# Design review: an antibody Fv against a Bacteroides DUF3853 family protein

The starting design was an antibody Fv whose heavy chain (HC) and light chain (LC) both sat against a largely helical surface of a DUF3853 family protein from Bacteroides. Residues are numbered sequentially along each chain, without an antibody numbering scheme.

Target, possibly one domain of the protein: MIGAERIPDDTPLFKLTVGELKTFIESIIPQAPVTKEKKYVYGYKGIAEIFQCSLSKAQSIKMSGAIDKAIIQTGRIIKVDVDLALKLLQK

Starting design: VH: QVQLQQSDAELVKPGASVKISCKASGYTSKDFGLHWAKQKPEQGLEWIGYIDTDDGETKYNEKFKGKATLTADKSSSTAYMQLNSLTSEDSAVYFCKRFVPSHWGQGTTLTVSS VL: DIQMTQSPASLSVSVGETVTITCRASENVNFFVAWYQQKQGKSPQLLVYAAYRLADGVPSRFSGSGSGTQYSLKINSLQSEDFGSYYCQHSWDGTMTFGGGTRLEIK

Predicted complex (target, then binder):
């Protein structure tokens, strides 16, 4: 059974495929956190869907300031970072 | 600690009504309202509806309109579900739950038996 | 109402195996899907919300994924404490529907 993904330390670089070199480089670079695509919802309906509540409750949550750090407001548009809003209130 | 304490098990006759309570305690965060669910023995969960415990606004699963009525008493932090015109199909465990923070009551067993 | 079709209905597996449970929504539920674990005689417990977020205290061997109408719960390196029933739930557009459930039995 060949279970060797290891490349011997004395292997000349010119003997590596591009794939082998890429895999080796990725293995020694400190792995950065995987950046997830941010998900957004909009308006009070969006807030209500995040928190599984009524529209009137969503309005109360927004007006209280409890999720202000998750809100990006551009003019009349209320844009909410779903992950951050849940993190702020979901325990 | 967050707690949702439900009323005790009920044994009732067909055609009767029952009122199940769910009392909230230990919350330090915002109240997001309560949901109710039904679970028959060895079967899955069904969503019954939602109540905003501040203003009494409700939403119902269409299957349960006319069967279930949700109310809340803000002063006692207690929500209620009334089930009308009971049949054997209503025999189940009923849960109250909230999503934020996620917590479920212990369940109330309803047995409808002649 | 939006229906959630969950599969499989039951599954018998050994400790250490990887399992995947799926839910198909009848309409786009836009990642508003939660997964619950229920052990016999107990109330359900939240595992995953927003399709992919682990609830506090849930082991990293659990993961959720999906988008649109297709969603999955994956359990890597199954442990003996993982047996029980699992339910998906959507919360899109002001209504909620649970999937039919998956009973996970340890072989």
């Amino acid at each position: 059974m060949i279970g060797a993904e290891r490349i011997p330390d004395d292997t000349p670089l010119f003997k590596l495929t591009v794939g082998e070199l890429k895999t080796f480089i990725e293995s020694i670079i400190p792995q950065a956190p995987v950046t997830k695509e941010k998900k957004y919802v909009y308006g009070y309906k969006g807030i209500a869907e995040i928190f599984q509540c009524s529209l009137s409750k969503a309005q109360s949550i927004k007006m209280s300031g409890a999720i202000d750090k998750a809100i990006i407001q551009t003019g009349r548009i209320i844009k909410v970072d779903v992950d951050l809003a849940l993190k702020l209130l979901q325990k | 600690q967050v707690q949702l304490q439900q009323s005790d098990a009920e044994l009732v006759k067909p055609g009767a009504s029952v009122k199940i309570s769910c009392k909230a305690s230990g919350y330090t965060s915002k109240d997001f309202g309560l949901h109710w669910a039904k679970q028959k023995p060895e079967q899955g969960l069904e969503w019954i509806g939602y109540i905003d415990t501040d203003d009494g606004e409700t939403k119902y699963n269409e299957k349960f309109k006319g069967k279930a009525t949700l109310t809340a008493d803000k002063s006692s932090s207690t929500a209620y579900m009334q089930l009308n015109s009971l049949t054997s199909e209503d025999s189940a465990v009923y849960f109250c739950k909230r999503f934020v923070p996620s917590h479920w009551g212990q369940g109330t067993t309803l047995t409808v038996s002649s | 109402d939006i229906q959630m079709t969950q599969s499989p209905a039951s599954l018998s597996v050994s400790v250490g195996e990887t399992v995947t449970i799926t839910c198909r929504a009848s309409e786009n539920v836009n990642f508003f899907v939660a997964w619950y674990q229920q052990k016999q005689g107990k109330s359900p417990q939240l595992l995953v919300y927003a399709a992919y977020r682990l609830a506090d205290g849930v082991p990293s061997r659990f993961s959720g994924s999906g988008s649109g109408t297709q969603y999955s719960l994956k359990i890597n390196s199954l442990q003996s404490e993982d047996f029980g029933s699992y339910y998906c739930q959507h919360s899109w557009d002001g209504t909620m529907t649970f999937g039919g459930g998956t009973r996970l039995e340890i072989k």

Target Q52 lay at the centre, surrounded by HC H35, HC F99, LC S91 and LC M96. HC F32 and V100 covered a hydrophobic patch formed by target F51, I61 and L89, while the acidic CDR-H2 loop met target S54, S56 and K57. LC aromatics rested against target K39, E49, I50 and L86.

All structures and binding outcomes here were computed, and none was measured in an experiment. Each round applied swaps to the template, meaning the best design up to that point.

## 1. HC S29Y, HC K30I and LC S91T

HC S29 had no stable contact, HC K30 grazed target A66, and LC S91 lay against target Q52. The variant underperformed badly in silico and was dropped. It yielded no reliable pose, so contacts could not explain the result.

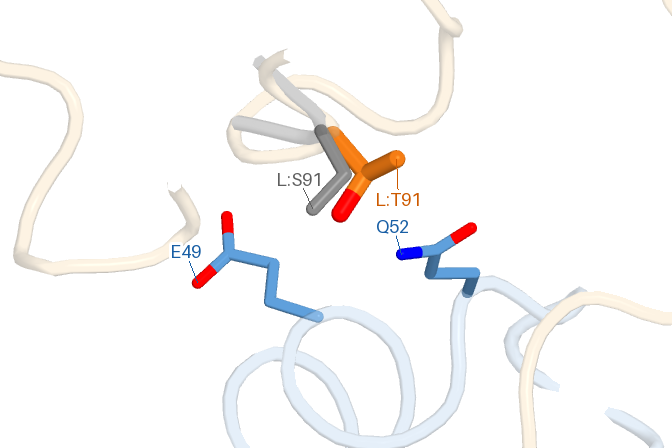
LC S91T near target E49 and Q52, with the old side chain gray, the new one orange and target residues blue. Each close-up shows one of several predicted models, with close polar atoms joined by dashes; some don't hold up in repeat predictions, and the text doesn't count them.

## 2. HC T28D and HC K30I

HC T28 made no lasting contact, and HC K30 only brushed target A66. This pair outperformed the starting design in silico and became the template.

HC I30 settled against target L89, while HC D28 found no partner. Elsewhere, HC K59 gained a hydrogen bond to the backbone of target C53, and the HC S102 backbone gained one to target Q90. Isoleucine probably suited the hydrophobic patch better than lysine, though neither swap was tested alone.

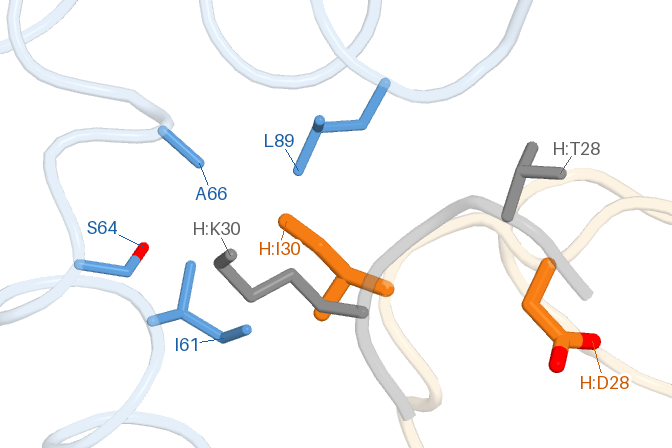
HC K30I and T28D, shown with target I61, S64, A66 and L89.

## 3. HC Y27W and HC D52E

HC Y27 had no regular partner, whereas HC D52 hydrogen-bonded to target S54 and S56 and formed a salt bridge with target K57. The calculation disfavored the pair, and the template stood.

HC E52 kept the salt bridge and the bond to target S54 but lost the one to target S56. HC W27 gained no contact. Glutamate's extra methylene may have spoiled a close polar fit.

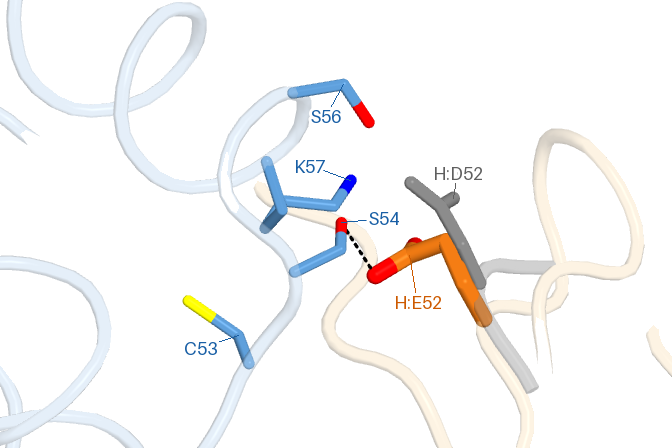
HC D52E beside target S54, S56 and K57.

## 4. HC D54M, HC F99Q and LC F31W

HC D54 paired with target K57, HC F99 pressed against target F51 and Q52, and LC F31 leaned on target K39. Together the swaps were predicted to be very harmful and were discarded.

No dependable pose emerged. Removing both a salt bridge and a central aromatic ring was a plausible cause, although the larger LC side chain could also have contributed.

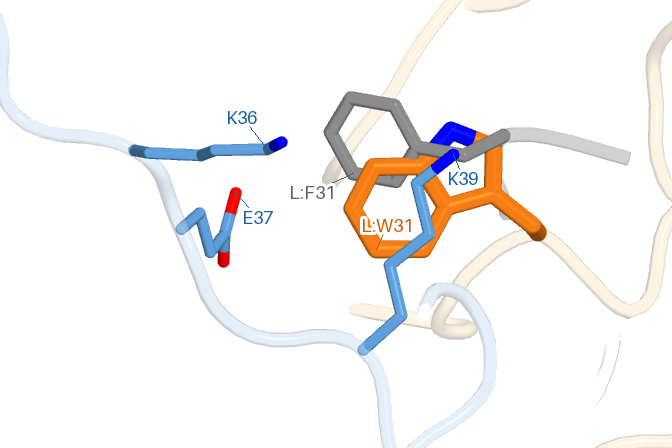
LC F31W near target K36, E37 and K39.

## 5. HC D55S and LC S91L

HC D55 hydrogen-bonded to target S56, and LC S91 held target Q52 through packing and a backbone hydrogen bond. The result was inferior by the score and was not kept.

LC L91 preserved both interactions, but HC S55 scarcely reached target S56, and contacts with target C53 and Q90 were lost elsewhere. The shorter serine or the bulkier leucine could have been responsible.

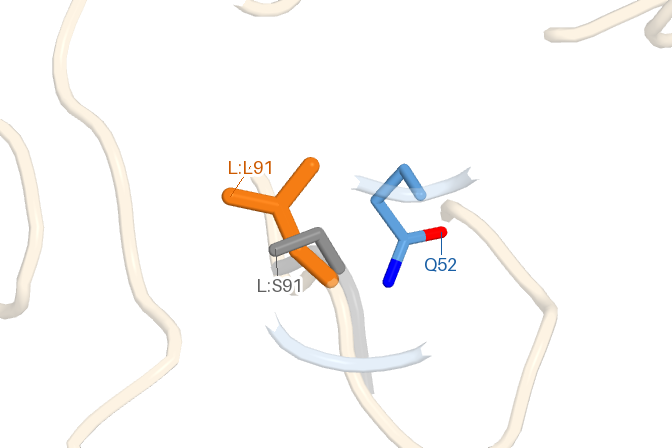
LC S91L next to target Q52.

## 6. HC F32L and LC W92Y

HC F32 covered target F51, C53, I61 and L89, while LC W92 lay on target E49. The swaps were predicted to be harmless but brought no clear gain, so the template stayed.

HC L32 retained all of those partners except target C53, and LC Y92 still met target E49. Both replacements apparently kept enough of the original chemistry.

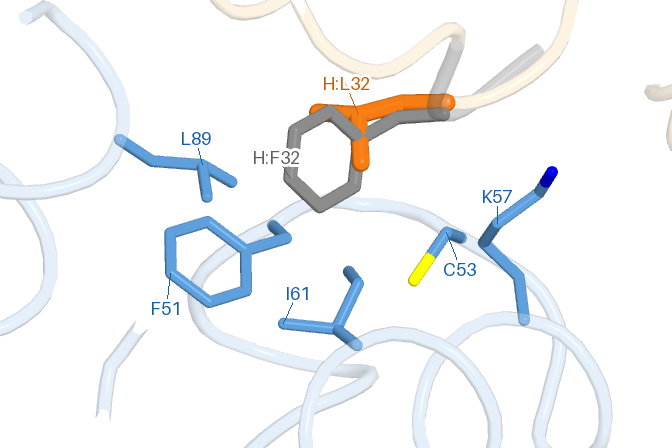
HC F32L among target F51, C53, I61 and L89.

## 7. HC S29Y, HC F32L and LC S91T

HC S29 still lacked a partner, HC F32 spanned the hydrophobic patch, and LC S91 held target Q52. The calculation favored this combination, and all three swaps entered the template.

HC Y29 made no stable contact, HC L32 packed only against target F51, and LC T91 kept serine's interactions. HC D52 traded its salt bridge with target K57 for packing. These contacts did not explain the gain. Context seemed to matter, since the template now held every swap from round 1, accompanied by HC T28D and F32L.

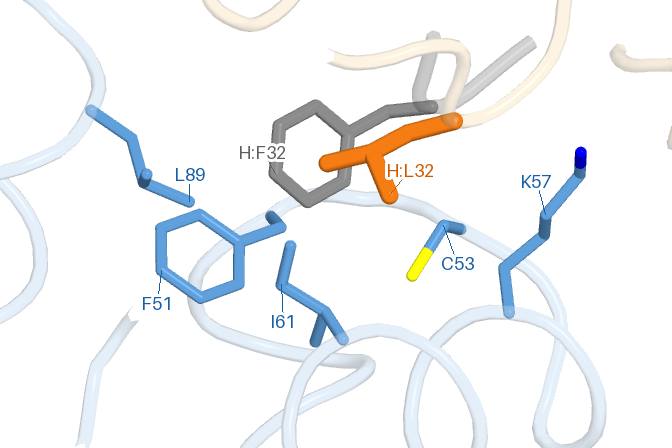
HC F32L, shown with target F51, C53, K57, I61 and L89.

## 8. HC Y50F, HC P101W and LC T91R

HC Y50 lay on target C53 and S54 and hydrogen-bonded to the latter's backbone. HC P101 skimmed target L89 and Q90, and LC T91 held target Q52. Far inferior by the score, the variant was set aside.

It could not be placed with confidence. The missing tyrosine hydroxyl, or crowding by tryptophan and arginine, might have disrupted the fit.

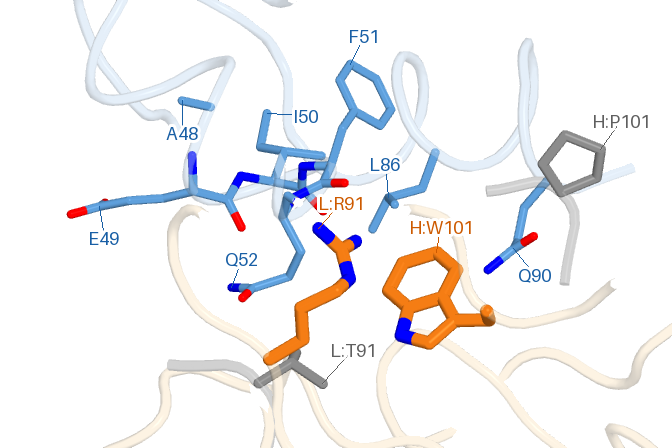
HC P101W and LC T91R, shown with target F51, Q52, L86 and Q90.

## 9. HC D52Y and HC S102Y

HC D52 hydrogen-bonded to target S54 and rested against target K57, while HC S102 reached target Q90 through its backbone. The pair underperformed by a wide margin in silico, leaving the template unchanged.

The pose was uncertain. Taken with round 3, the result suggested that HC position 52 suited a short acidic side chain, though both rounds included a second swap.

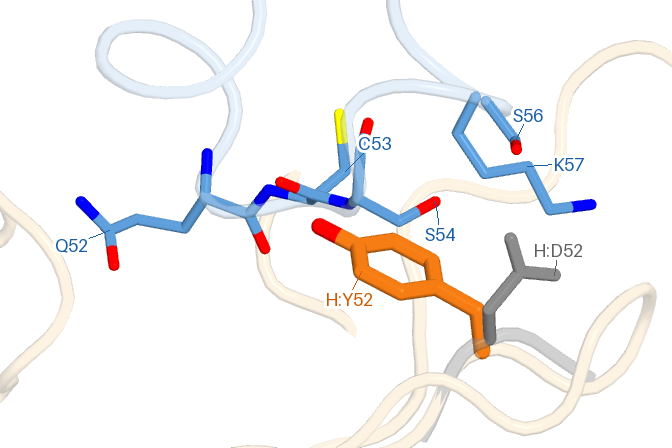
HC D52Y near target S54, S56 and K57.

## 10. HC F99Y and LC T95H

HC F99 packed against target F51 and Q52, with a backbone hydrogen bond to target Q90. LC T95 just grazed target Q52. The variant was about level with the template by the score and was not adopted.

Both new residues kept those contacts, although hydrogen bonds from HC D55 and K59 disappeared. Retaining the ring probably let HC Y99 stand in for phenylalanine.

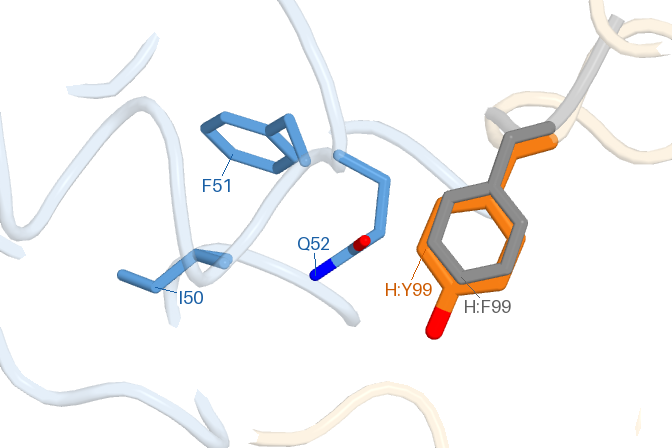
HC F99Y beside target I50, F51 and Q52.

## 11. HC G33R, LC T91F and LC M96T

HC G33 lightly touched target K57, while LC T91 and M96 flanked target Q52. The calculation strongly disfavored these swaps, and none was retained.

No trustworthy pose resulted. Arginine may have been repelled by target K57, or the LC swaps may have distorted the pocket around target Q52.

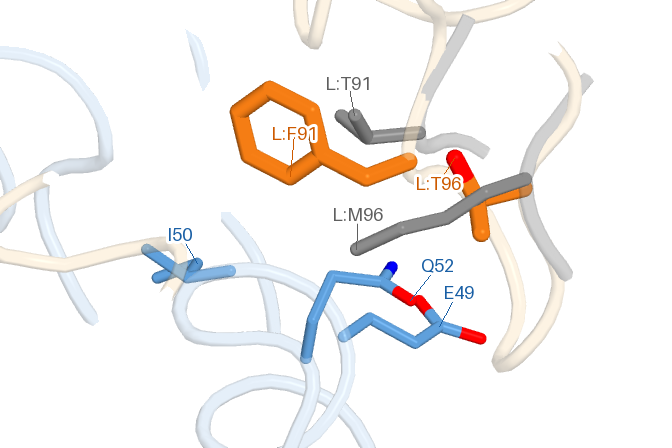
LC T91F and M96T, shown with target E49, I50 and Q52.

## 12. LC F32N and LC D93S

LC F32 rested on target I50 and V82, and LC D93 sat near the similarly charged target E49. The predicted effect was roughly neutral, and the template remained.

LC N32 had no lasting contact, LC S93 brushed target Q52, and HC D55 lost its bond to target S56. Relief of charge repulsion may have offset the lost packing, or neither position mattered much.

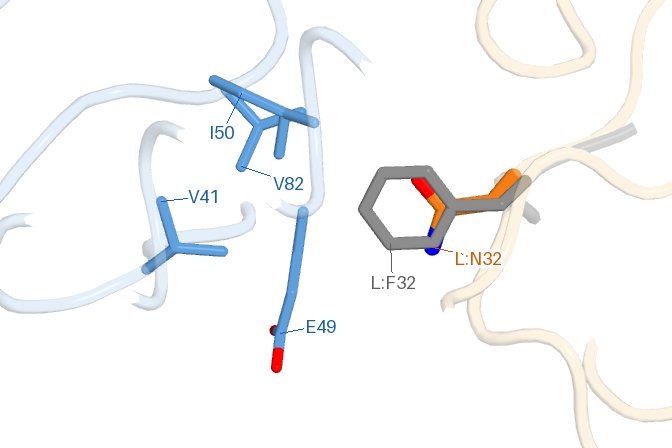
LC F32N near target V41, E49, I50 and V82.

## 13. HC L32F and LC W92F

HC L32 packed against target F51, while LC W92 made only glancing contact with target E49 and Q52. The pair was predicted to be severely harmful and was rejected.

There was no reliable pose to inspect. Phenylalanine had served at HC position 32 in earlier templates, but here, as in round 1, it accompanied HC Y29 and LC T91. That combination may have been incompatible, although an effect of LC W92F could not be excluded.

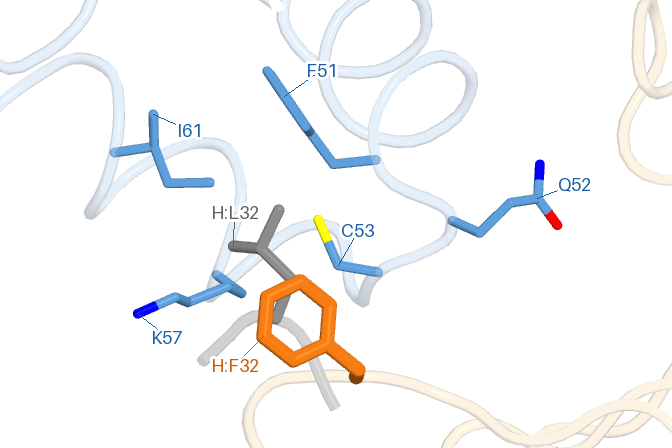
HC L32F among target F51, C53, K57 and I61.

## 14. HC P101S and LC T91Q

HC P101 lay at the edge of target L89 and Q90, and LC T91 packed against and hydrogen-bonded to target Q52. In silico the variant greatly underperformed the template, which was kept.

LC Q91 retained the packing but lost the backbone hydrogen bond, and HC S101 merely grazed target Q90. HC F99 lost its bond to target Q90, and HC V100 left target F51. Proline may have braced CDR-H3, or glutamine may have been too long for its site.

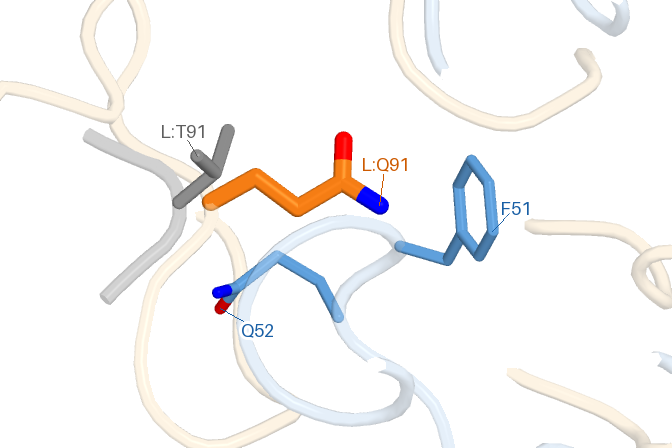
LC T91Q beside target F51 and Q52.

## 15. HC K59V and LC Y52T

HC K59 hydrogen-bonded to the backbone of target C53, and LC Y52 to target D83. This design was much inferior by the score and went no further.

Both bonds vanished, with HC V59 out of contact and LC T52 only brushing target K39. CDR-H3 also lost its backbone bonds to target Q90. The shorter side chains probably could not reach the old partners.

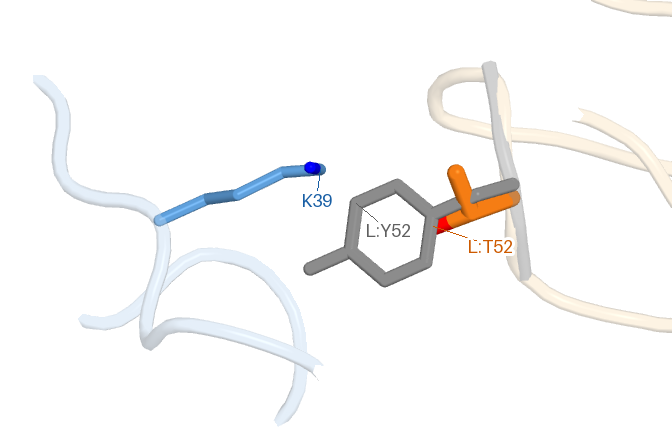
LC Y52T near target K39.

## 16. HC L32E and LC Y49L

HC L32 touched target F51, and the framework residue LC Y49 lay against target L86 and Q90. The swaps were heavily disfavored by the calculation and left behind.

The complex had no well-defined pose. Burying a charge in the hydrophobic patch was a likely cost, and leucine may have covered less of the target than tyrosine had.

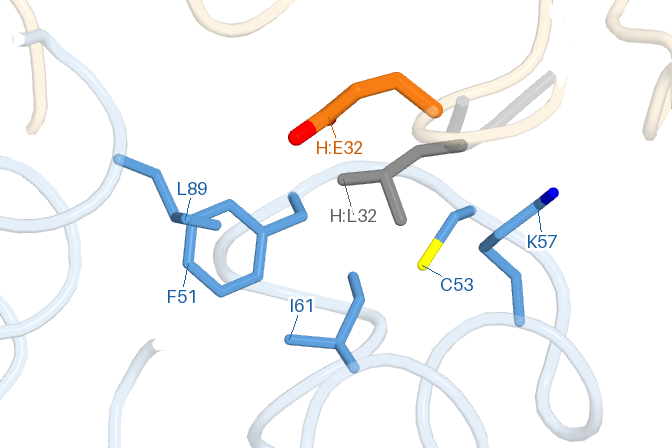
HC L32E, shown with target F51, I61 and L89.

## 17. LC V29I and LC Y52D

LC V29 had no consistent contact, and LC Y52 hydrogen-bonded to target D83. The pair was predicted to be helpful and became the template.

LC D52 formed a salt bridge with target K39, while LC I29 remained without a partner. The pose shifted, bringing HC Y29 onto target L89 and Q90 and joining the backbones of HC D28 and target K91 by a hydrogen bond. Some contacts were lost, including the bond from HC Y50 to target S54. The new charge pair plausibly helped, but its effect could not be separated from LC V29I or the shift.

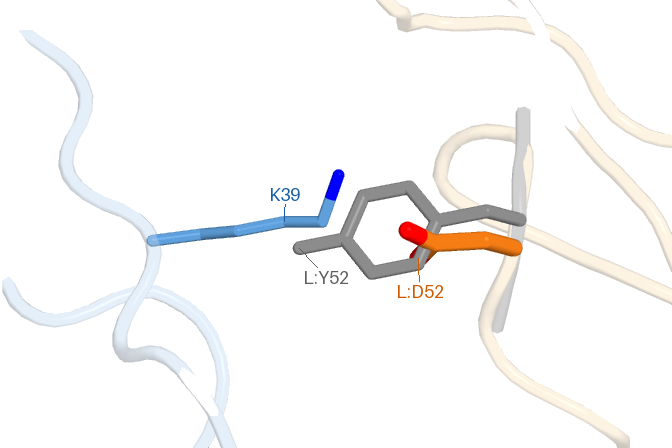
LC Y52D near target K39.

## 18. HC I30F, LC Q89V and LC D93I

HC I30 packed against target L89 and K91 and shared a backbone hydrogen bond with the former. LC Q89 grazed target Q52, and LC D93 lay on target L55 and bonded to its backbone. The variant underperformed in silico, so the template stood.

HC F30 met target A66 and L89 without the backbone bond. LC I93 packed against target K45 and L55, and its backbone bonded to target E49. HC D28 and Y29 lost their hold on the target's C-terminal end, suggesting that the larger ring had displaced CDR-H1.

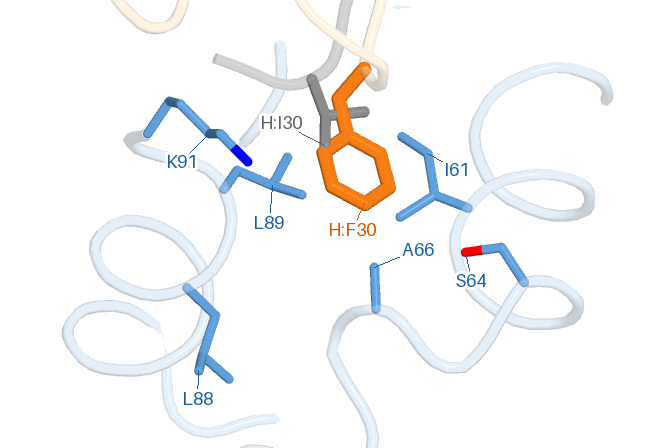
HC I30F among target I61, A66, L89 and K91.

## The resulting design and what the predictions favored

The best design came from round 17 and was far superior to the start by the score, with a confidently predicted interface. It carried HC T28D, S29Y, K30I and F32L, together with LC V29I, Y52D and S91T.

Final design: VH: QVQLQQSDAELVKPGASVKISCKASGYDYIDLGLHWAKQKPEQGLEWIGYIDTDDGETKYNEKFKGKATLTADKSSSTAYMQLNSLTSEDSAVYFCKRFVPSHWGQGTTLTVSS VL: DIQMTQSPASLSVSVGETVTITCRASENINFFVAWYQQKQGKSPQLLVYAADRLADGVPSRFSGSGSGTQYSLKINSLQSEDFGSYYCQHTWDGTMTFGGGTRLEIK

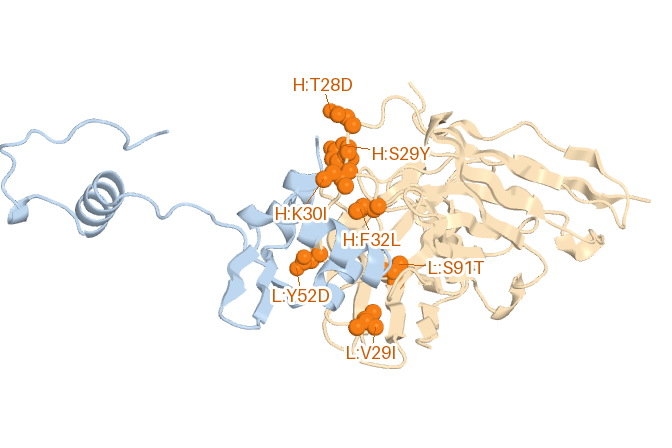
The whole final complex, with the target pale blue, the binder pale orange and side chains that differ from the start as orange spheres.

The predictions favored a binder that enclosed target Q52 and covered target F51 and L89 with nonpolar side chains. Around target Q52, that meant a hydrogen bond from HC H35, an aromatic ring at HC position 99, and a small serine or threonine at LC position 91. Over the hydrophobic patch, it meant aliphatic HC I30, L32 and V100, with HC Y29 alongside. Target lysines were met by short acidic residues: HC D52 and D54 at target K57, and LC D52 at target K39.

Disfavored designs included those that enlarged LC position 91 or HC position 52, put charge at HC positions 32 or 33, or placed phenylalanine at HC positions 30 or 32 once HC Y29 and LC T91 were present. Those replacing HC Y50, K59 or P101, or LC Y49, also fared poorly. Because swaps always came in groups, these preferences remained inferences, and the same swap could appear in both favored and disfavored designs depending on what accompanied it.